Mutating a nanobody against a Hydra TRAF6-like protein

The target was TNF receptor-associated factor 6-A-like from Hydra vulgaris.

Target sequence: MESLDAEKFGGFDVHFLQELSDDHECPICKLALRKPILTKCGHRLCLSCSEEMRKRKNGVLVCPLDNTNLKPEQTFRDKAIERAVLQLKVKCNNFLKSCQWTGELKRIDV

Starting nanobody, numbered sequentially along the chain: QVQLQESGGGLVQPGGSLRLSCAASGTYFGIFAQGWYRQAPGKERELVASISFYGTEKYAESVEGRFTISRDNVKNTLYLQMNSLKPEDTAMYYCRDYFLGSWGQGTQVTVSS

The predicted pose of the binder on its target:
């Protein structure tokens, strides 16, 4: 079950009612952006994905879409995109076709 | 740097099956997303299937229902099961690790009657 829990690594693994826009998908984990950052080169990543890349690449974040090297001051939390993603309509994972719930992503744990 | 190597390609008749494998030697394989791409002569490389960080699969419309992506995190291996193959599936197939930005060397799949 997907959660808004801050401990989750990577993006949201949920089923959206609408096609997920490329602007709302993290290119590293291929999931809907969770706590997105905006890079100076105009791309978005999940915060946890960017932190893991820096951890494993000796402090270096490289944009996976255009190979731009990104210093920490060249990335910014993108609260507007975060709100937009949380407002997208999702349905519960249909494990045995028994769940019919739909709603905004921000309400998935309510 | 993680080294990726594809295998399992070959010549097969229409309707046949192949299973592609992509082996990796790095400790980071399987932590993030991976995918399979293909490139036919004179065409751009296109996404065939991807598997997300948590295991969610996505497929190109042209292969949905016929191909299955999977991975084995114990063996650090990514797979593509290809069933009901058609001549238009003929291409060089590449695996990719999205975290590392790495491509494999490719494995040729040829579907010919």

Nothing here was measured: every structure and every effect on binding is a computed prediction.

We began with Ala33Leu, in the nanobody's CDR1, and predicted affinity fell. The alanine had rested against target Cys29 and Lys30, and with leucine the nanobody could not be placed reliably. There may be room for little more than a methyl group here. We kept the starting sequence as the working design.

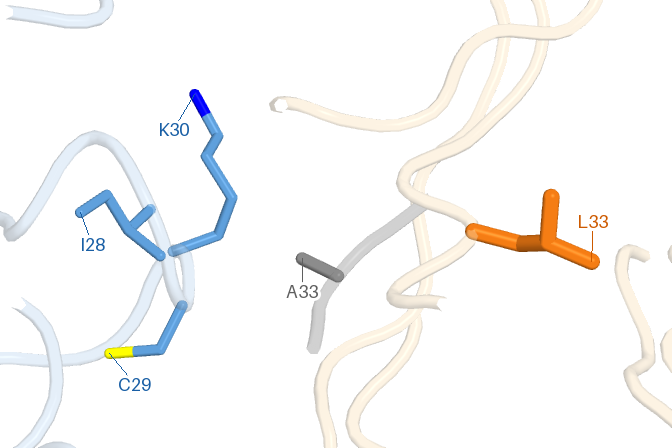
Ala33Leu laid onto the earlier pose near target Ile28, Cys29 and Lys30, with the old side chain gray, the new one orange and target residues blue. Throughout, dashed lines are the polar contacts of just the one model drawn; the discussion ignores those that don't recur across predictions.

Phe53Trp, in CDR2, was computed to be unfavorable. The phenylalanine had touched target Phe9 and Cys29 and shared a backbone hydrogen bond with Cys29. Tryptophan left the binding position uncertain, perhaps because its double ring was too bulky for that spot.

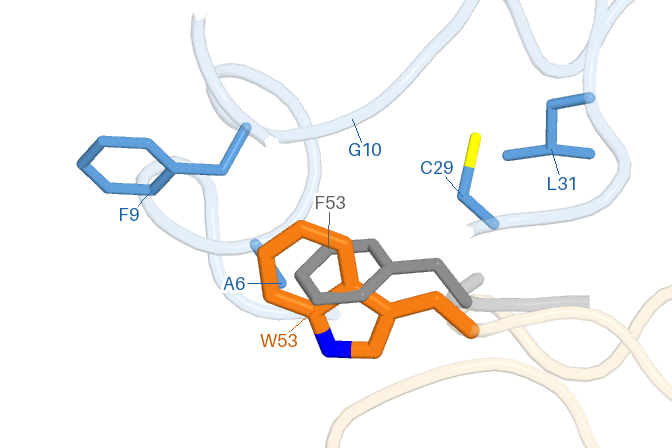
Phe53Trp with target Phe9, Cys29 and Leu31.

Ile31Gly, in CDR1, was predicted to stabilize the complex. Both the old and new residues only grazed target Arg56, but the neighboring nanobody Gly30 gained a backbone hydrogen bond to that arginine. Glycine allows backbone angles that isoleucine resists, so the loop may have settled more comfortably. This variant became the working design.

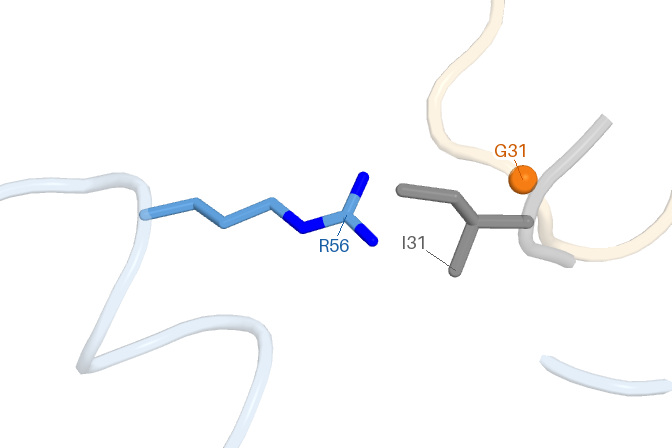
Ile31Gly with target Arg56.

Ser52Asn, in CDR2, scored below the working design. Asparagine kept the serine's contacts with target Lys30 and Leu31 and even added a hydrogen bond to Asp13. Those contacts do not explain the loss, and they remind us that an extra hydrogen bond is no guarantee of a gain.

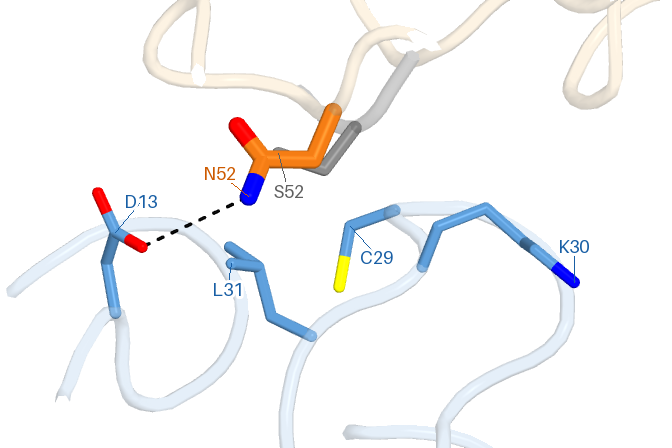
Ser52Asn with target Asp13, Lys30 and Leu31.

With Tyr98Gln, in CDR3, predicted affinity fell sharply. The tyrosine had lain against target Ile28 and Lys30, and without it no dependable arrangement emerged. An aromatic ring offers a broad face to an isoleucine or to the carbon chain of a lysine, which a flexible, polar glutamine probably could not match.

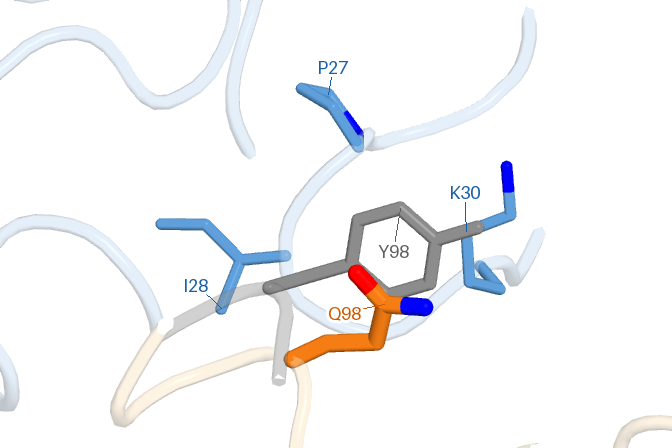
Tyr98Gln with target Pro27, Ile28 and Lys30.

Phe32Asn/Lys58Arg/Leu100Gln, spanning all three CDRs, was computed to be strongly unfavorable. In the working design, Phe32 touched target Phe9, Ile28, Cys49 and Glu52, Lys58 formed a salt bridge with target Glu25, and Leu100 just brushed target Lys57. The variant could not be positioned with confidence. Losing the ring at 32 is a plausible cause, but we cannot separate the three mutations.

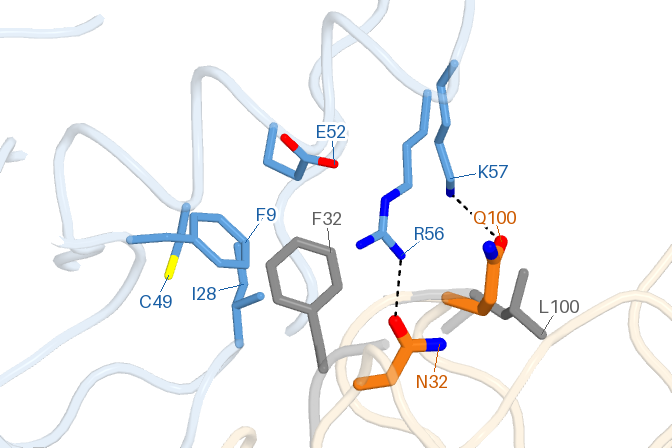
Phe32Asn and Leu100Gln with target Phe9, Ile28, Cys49, Glu52 and Lys57.

Thr56His/Tyr98Ile/Phe99Asp scored far below the working design. Nanobody Thr56, in CDR2, had hydrogen-bonded to target Asp13. In CDR3, Tyr98 had covered target Ile28 and Lys30, while Phe99 had met Met53, Arg56 and Lys57, with a backbone hydrogen bond to the last. The variant's placement was unreliable. Removing both rings probably cost much nonpolar contact, though no single mutation can be blamed.

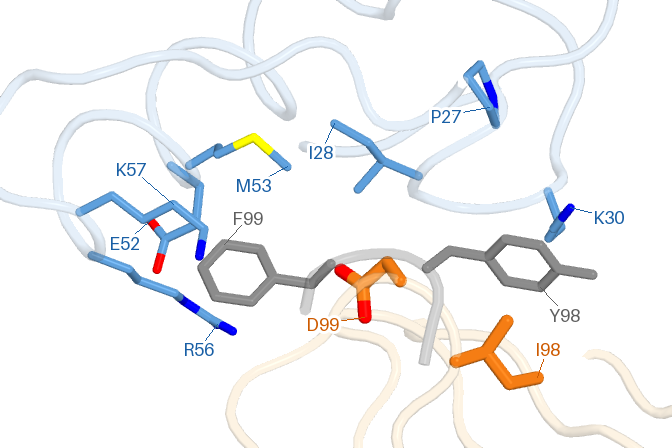
Phe99Asp and Tyr98Ile with target Ile28, Lys30, Met53, Arg56 and Lys57.

Tyr54Trp, in CDR2, was predicted to destabilize the complex. Like tyrosine, tryptophan touched target Lys8, Asp13 and Leu31 and hydrogen-bonded to the backbone of Phe9. The larger ring found no new partner, and the contacts leave the decline unexplained.

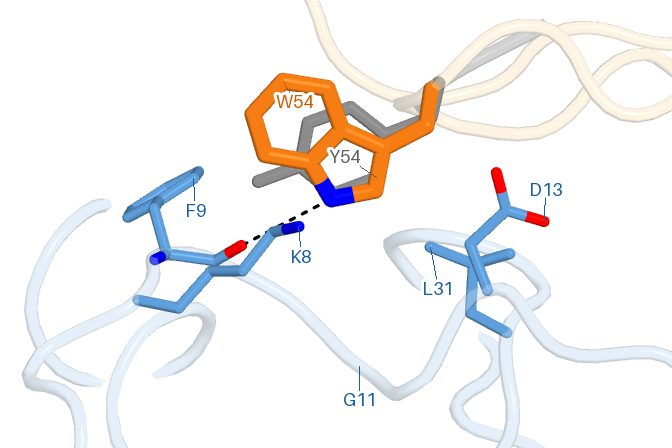
Tyr54Trp with target Lys8, Phe9, Asp13 and Leu31.

For Tyr98Val, predicted affinity dropped steeply. Where tyrosine had reached target Ile28 and Lys30, valine gave no trustworthy complex. Since both a polar and a small hydrophobic replacement had now fared badly, the ring's size and shape seemed to matter.

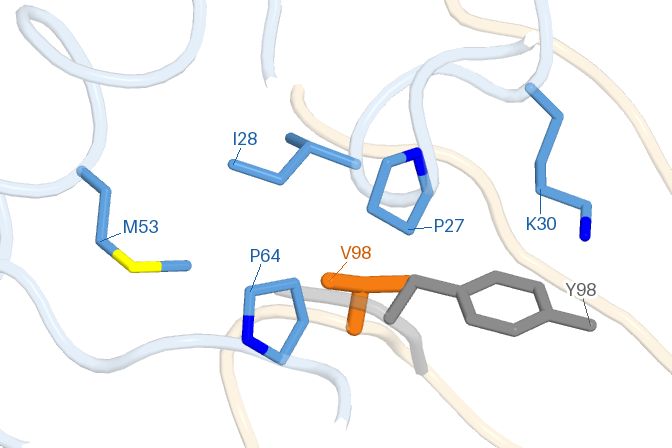
Tyr98Val with target Pro27, Ile28 and Lys30.

Gly30Trp/Ala33Met/Tyr98Asp was computed to be highly unfavorable. Nanobody Gly30 had made its backbone hydrogen bond to target Arg56, Ala33 had touched Cys29 and Lys30 and bonded backbone to backbone with Ile28, and Tyr98 had contacted Ile28 and Lys30. The binding mode became uncertain. Enlarging 33 and replacing Tyr98 had each been unfavorable alone, so we learned little about Gly30Trp itself.

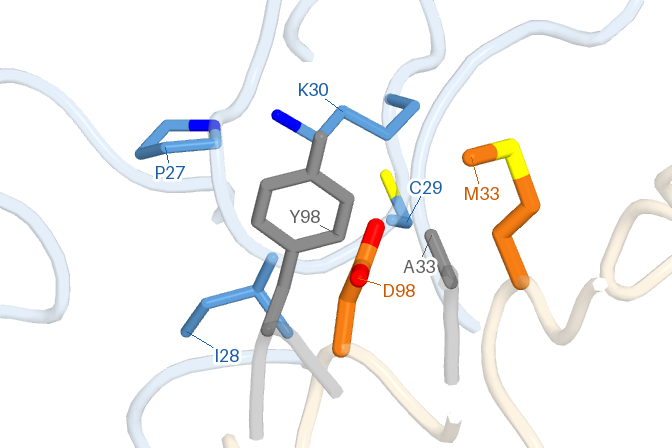
Ala33Met and Tyr98Asp with target Ile28, Cys29 and Lys30.

With Phe53Ile, predicted affinity rose. Isoleucine kept the contacts with target Phe9 and Cys29, preserved the backbone hydrogen bond to Cys29, and also reached Leu31. A compact, branched side chain apparently fitted this hydrophobic patch better than a ring. Elsewhere, nanobody Phe32 gained target Met53 and Arg56, and Ser50 gained Lys30, while Tyr98 lost Ile28. We carried this mutation into the working design.

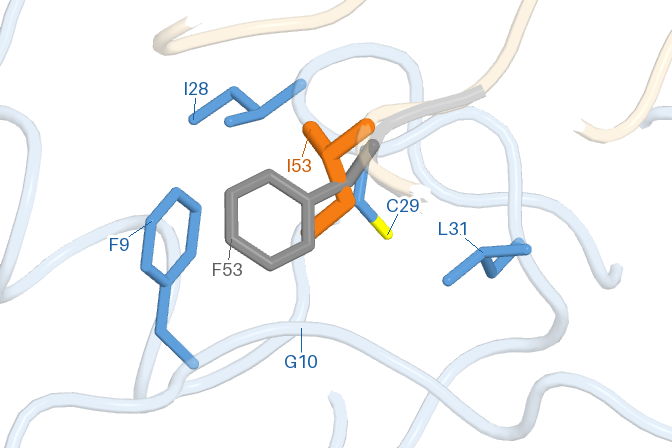
Phe53Ile with target Phe9, Cys29 and Leu31.

Tyr54Arg/Thr56Arg/Leu100Trp was computed to be favorable. Nanobody Arg54 kept the tyrosine's hydrogen bond to the backbone of target Phe9 and its contacts with Asp13 and Leu31, though not Lys8. At nanobody position 56, threonine's hydrogen bond to target Asp13 became a salt bridge, and the longer arginine also lay along Val14 and Leu31. Trp100 met target Lys57, whereas leucine had held no lasting contact.

The rest of the interface shifted too: nanobody Tyr98 regained target Ile28 and Phe99 reached Glu52, while Phe32 left Ile28 and Met53, and Ala33 lost its backbone bond to Ile28. Arginine plausibly suited this site because it offers positive charge to an aspartate and a carbon chain to hydrophobic neighbors. Still, the credit belongs to the three mutations together, and all entered the working design.

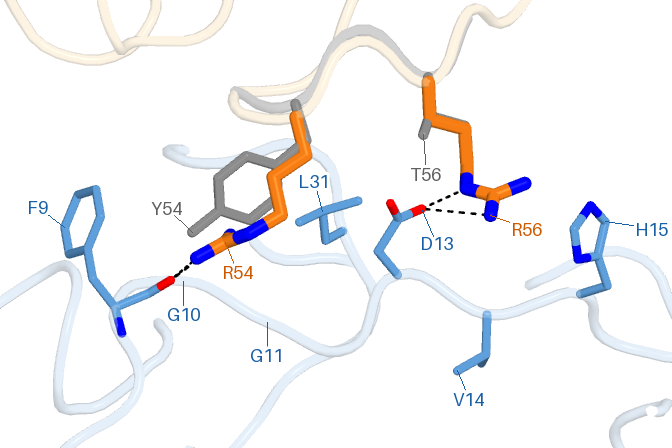
Tyr54Arg and Thr56Arg with target Phe9, Asp13, Val14 and Leu31.

Ala33Leu, on this new background, scored far below the working design. Alanine had touched target Cys29 and Lys30, but leucine held no stable contact at all. Nanobody Gln34 now met Lys30 and the Ile28 backbone, Tyr98 moved from Ile28 to Pro27, and nanobody Arg56 lost Leu31. This suggests that the extra bulk pushed the nanobody out of position.

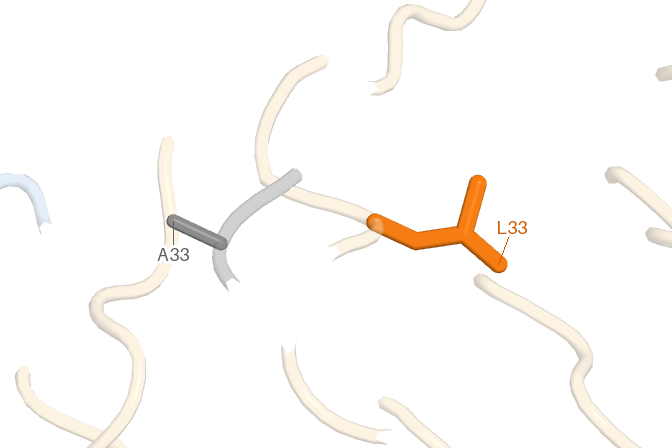
Ala33Leu with the old binder laid onto the new pose, where no target residue is close enough to be drawn.

Phe32Ile, in CDR1, left predicted affinity essentially unchanged. By now the phenylalanine touched only target Arg56. Isoleucine made no steady contact, but nanobody Phe29 took over at that arginine and Phe99 gained target Ile28, which may have compensated. The working design kept Phe32.

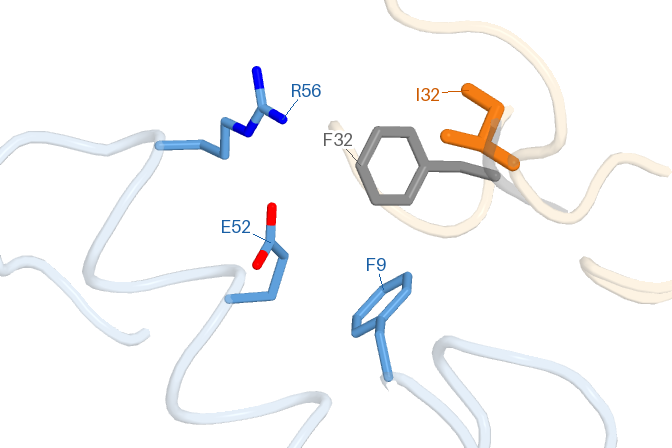
Phe32Ile with target Phe9, Glu52 and Arg56.

Ser52Leu was predicted to destabilize the complex. Leucine touched target Lys30 and Leu31 just as serine had. However, nanobody Ile53 lost its backbone hydrogen bond to Cys29, and Arg54 lost contact with Asp13 and Leu31. Ile53 did reach target Ala6 and Phe99 reached Ile28, but the larger side chain seems to have dislodged its CDR2 neighbors.

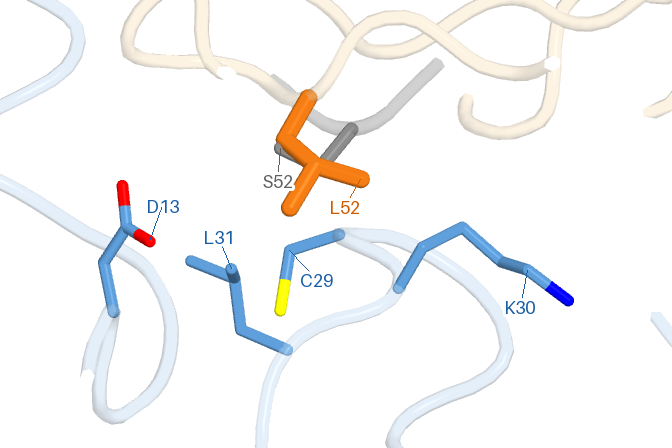
Ser52Leu with target Asp13, Cys29, Lys30 and Leu31.

With Ser52Glu, predicted affinity fell a long way. Glutamate kept target Leu31, lost Lys30, and brought its negative charge close to Asp13. Nanobody Arg56 also lost Leu31, and CDR1 shifted, with Phe32 trading target Arg56 for Ile28 and Cys29 and Gly30 bonding to that arginine again. Charge repulsion probably added to the cost of size.

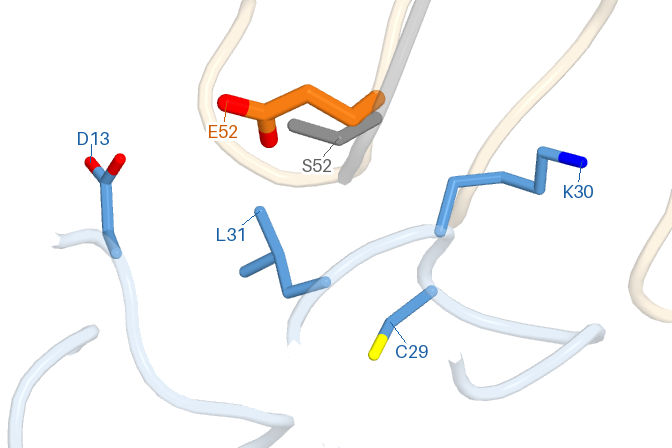
Ser52Glu with target Asp13, Lys30 and Leu31.

Ile53Phe, a return to the original residue, was computed to be unfavorable. Phenylalanine retained target Phe9 and Cys29 and the backbone hydrogen bond, but both it and nanobody Arg56 lost touch with Leu31, although Phe99 gained Ile28. The preference for isoleucine thus held on two backgrounds, each time accompanied by contact with target Leu31.

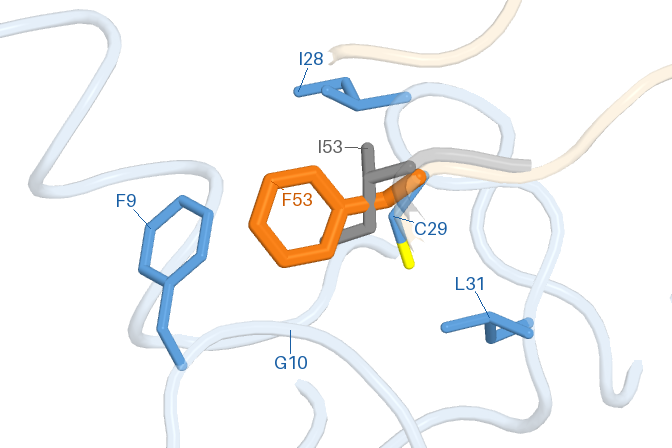
Ile53Phe with target Phe9, Cys29 and Leu31.

Ser52Asp scored below the working design. Aspartate kept the serine's contacts with target Lys30 and Leu31 but formed no salt bridge to the lysine. Nanobody Arg56 lost Leu31, while Phe99 gained Ile28. Every replacement at 52, whether polar, hydrophobic or acidic, was larger than serine, so limited space is the simplest shared explanation.

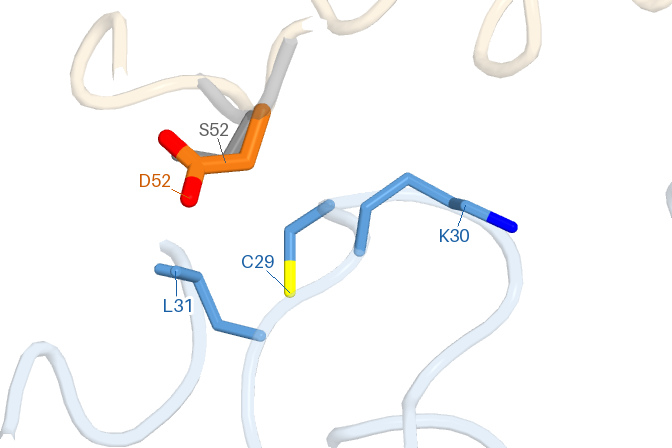
Ser52Asp with target Cys29, Lys30 and Leu31.

The best design overall was therefore Ile31Gly/Phe53Ile/Tyr54Arg/Thr56Arg/Leu100Trp. It scored far above the starting nanobody, and its interface was predicted with confidence.

Final sequence: QVQLQESGGGLVQPGGSLRLSCAASGTYFGGFAQGWYRQAPGKERELVASISIRGREKYAESVEGRFTISRDNVKNTLYLQMNSLKPEDTAMYYCRDYFWGSWGQGTQVTVSS

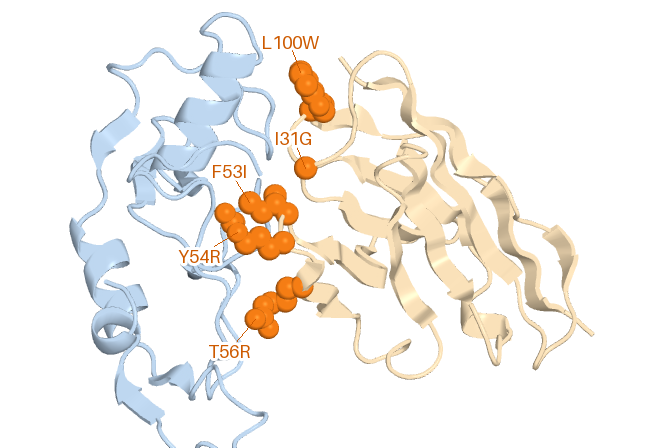
The whole final complex, with the target pale blue, the binder pale orange and the side chains that differ from the start as orange spheres.

So what does this target want from a binder? The predictions favor a close fit around its loop from Ile28 to Leu31. On the nanobody, that means small residues at 33 and 52, a branched hydrophobic isoleucine at 53 with its backbone bonded to target Cys29, and the ring of Tyr98 against target Ile28 and Lys30. They also favor glycine at 31, probably for its backbone freedom.

Around that center, the favored design offers positive charge to the target's acidic residues: nanobody Arg54 and Arg56 lie by Asp13, and Lys58 pairs with Glu25. In CDR3, Phe99 covers target Glu52, Met53 and Arg56, Trp100 rests on Lys57, and Arg96 hydrogen-bonds to the Pro64 backbone. None of these side chains was isolated by a single mutation, so their individual importance is less certain. Position 32 tolerated isoleucine as well as phenylalanine.

The predictions argue against added bulk at nanobody positions 33 and 52, aromatic rings at 53, tryptophan at 54, and giving up the ring at 98. They also warn against an acidic side chain that reaches toward target Asp13.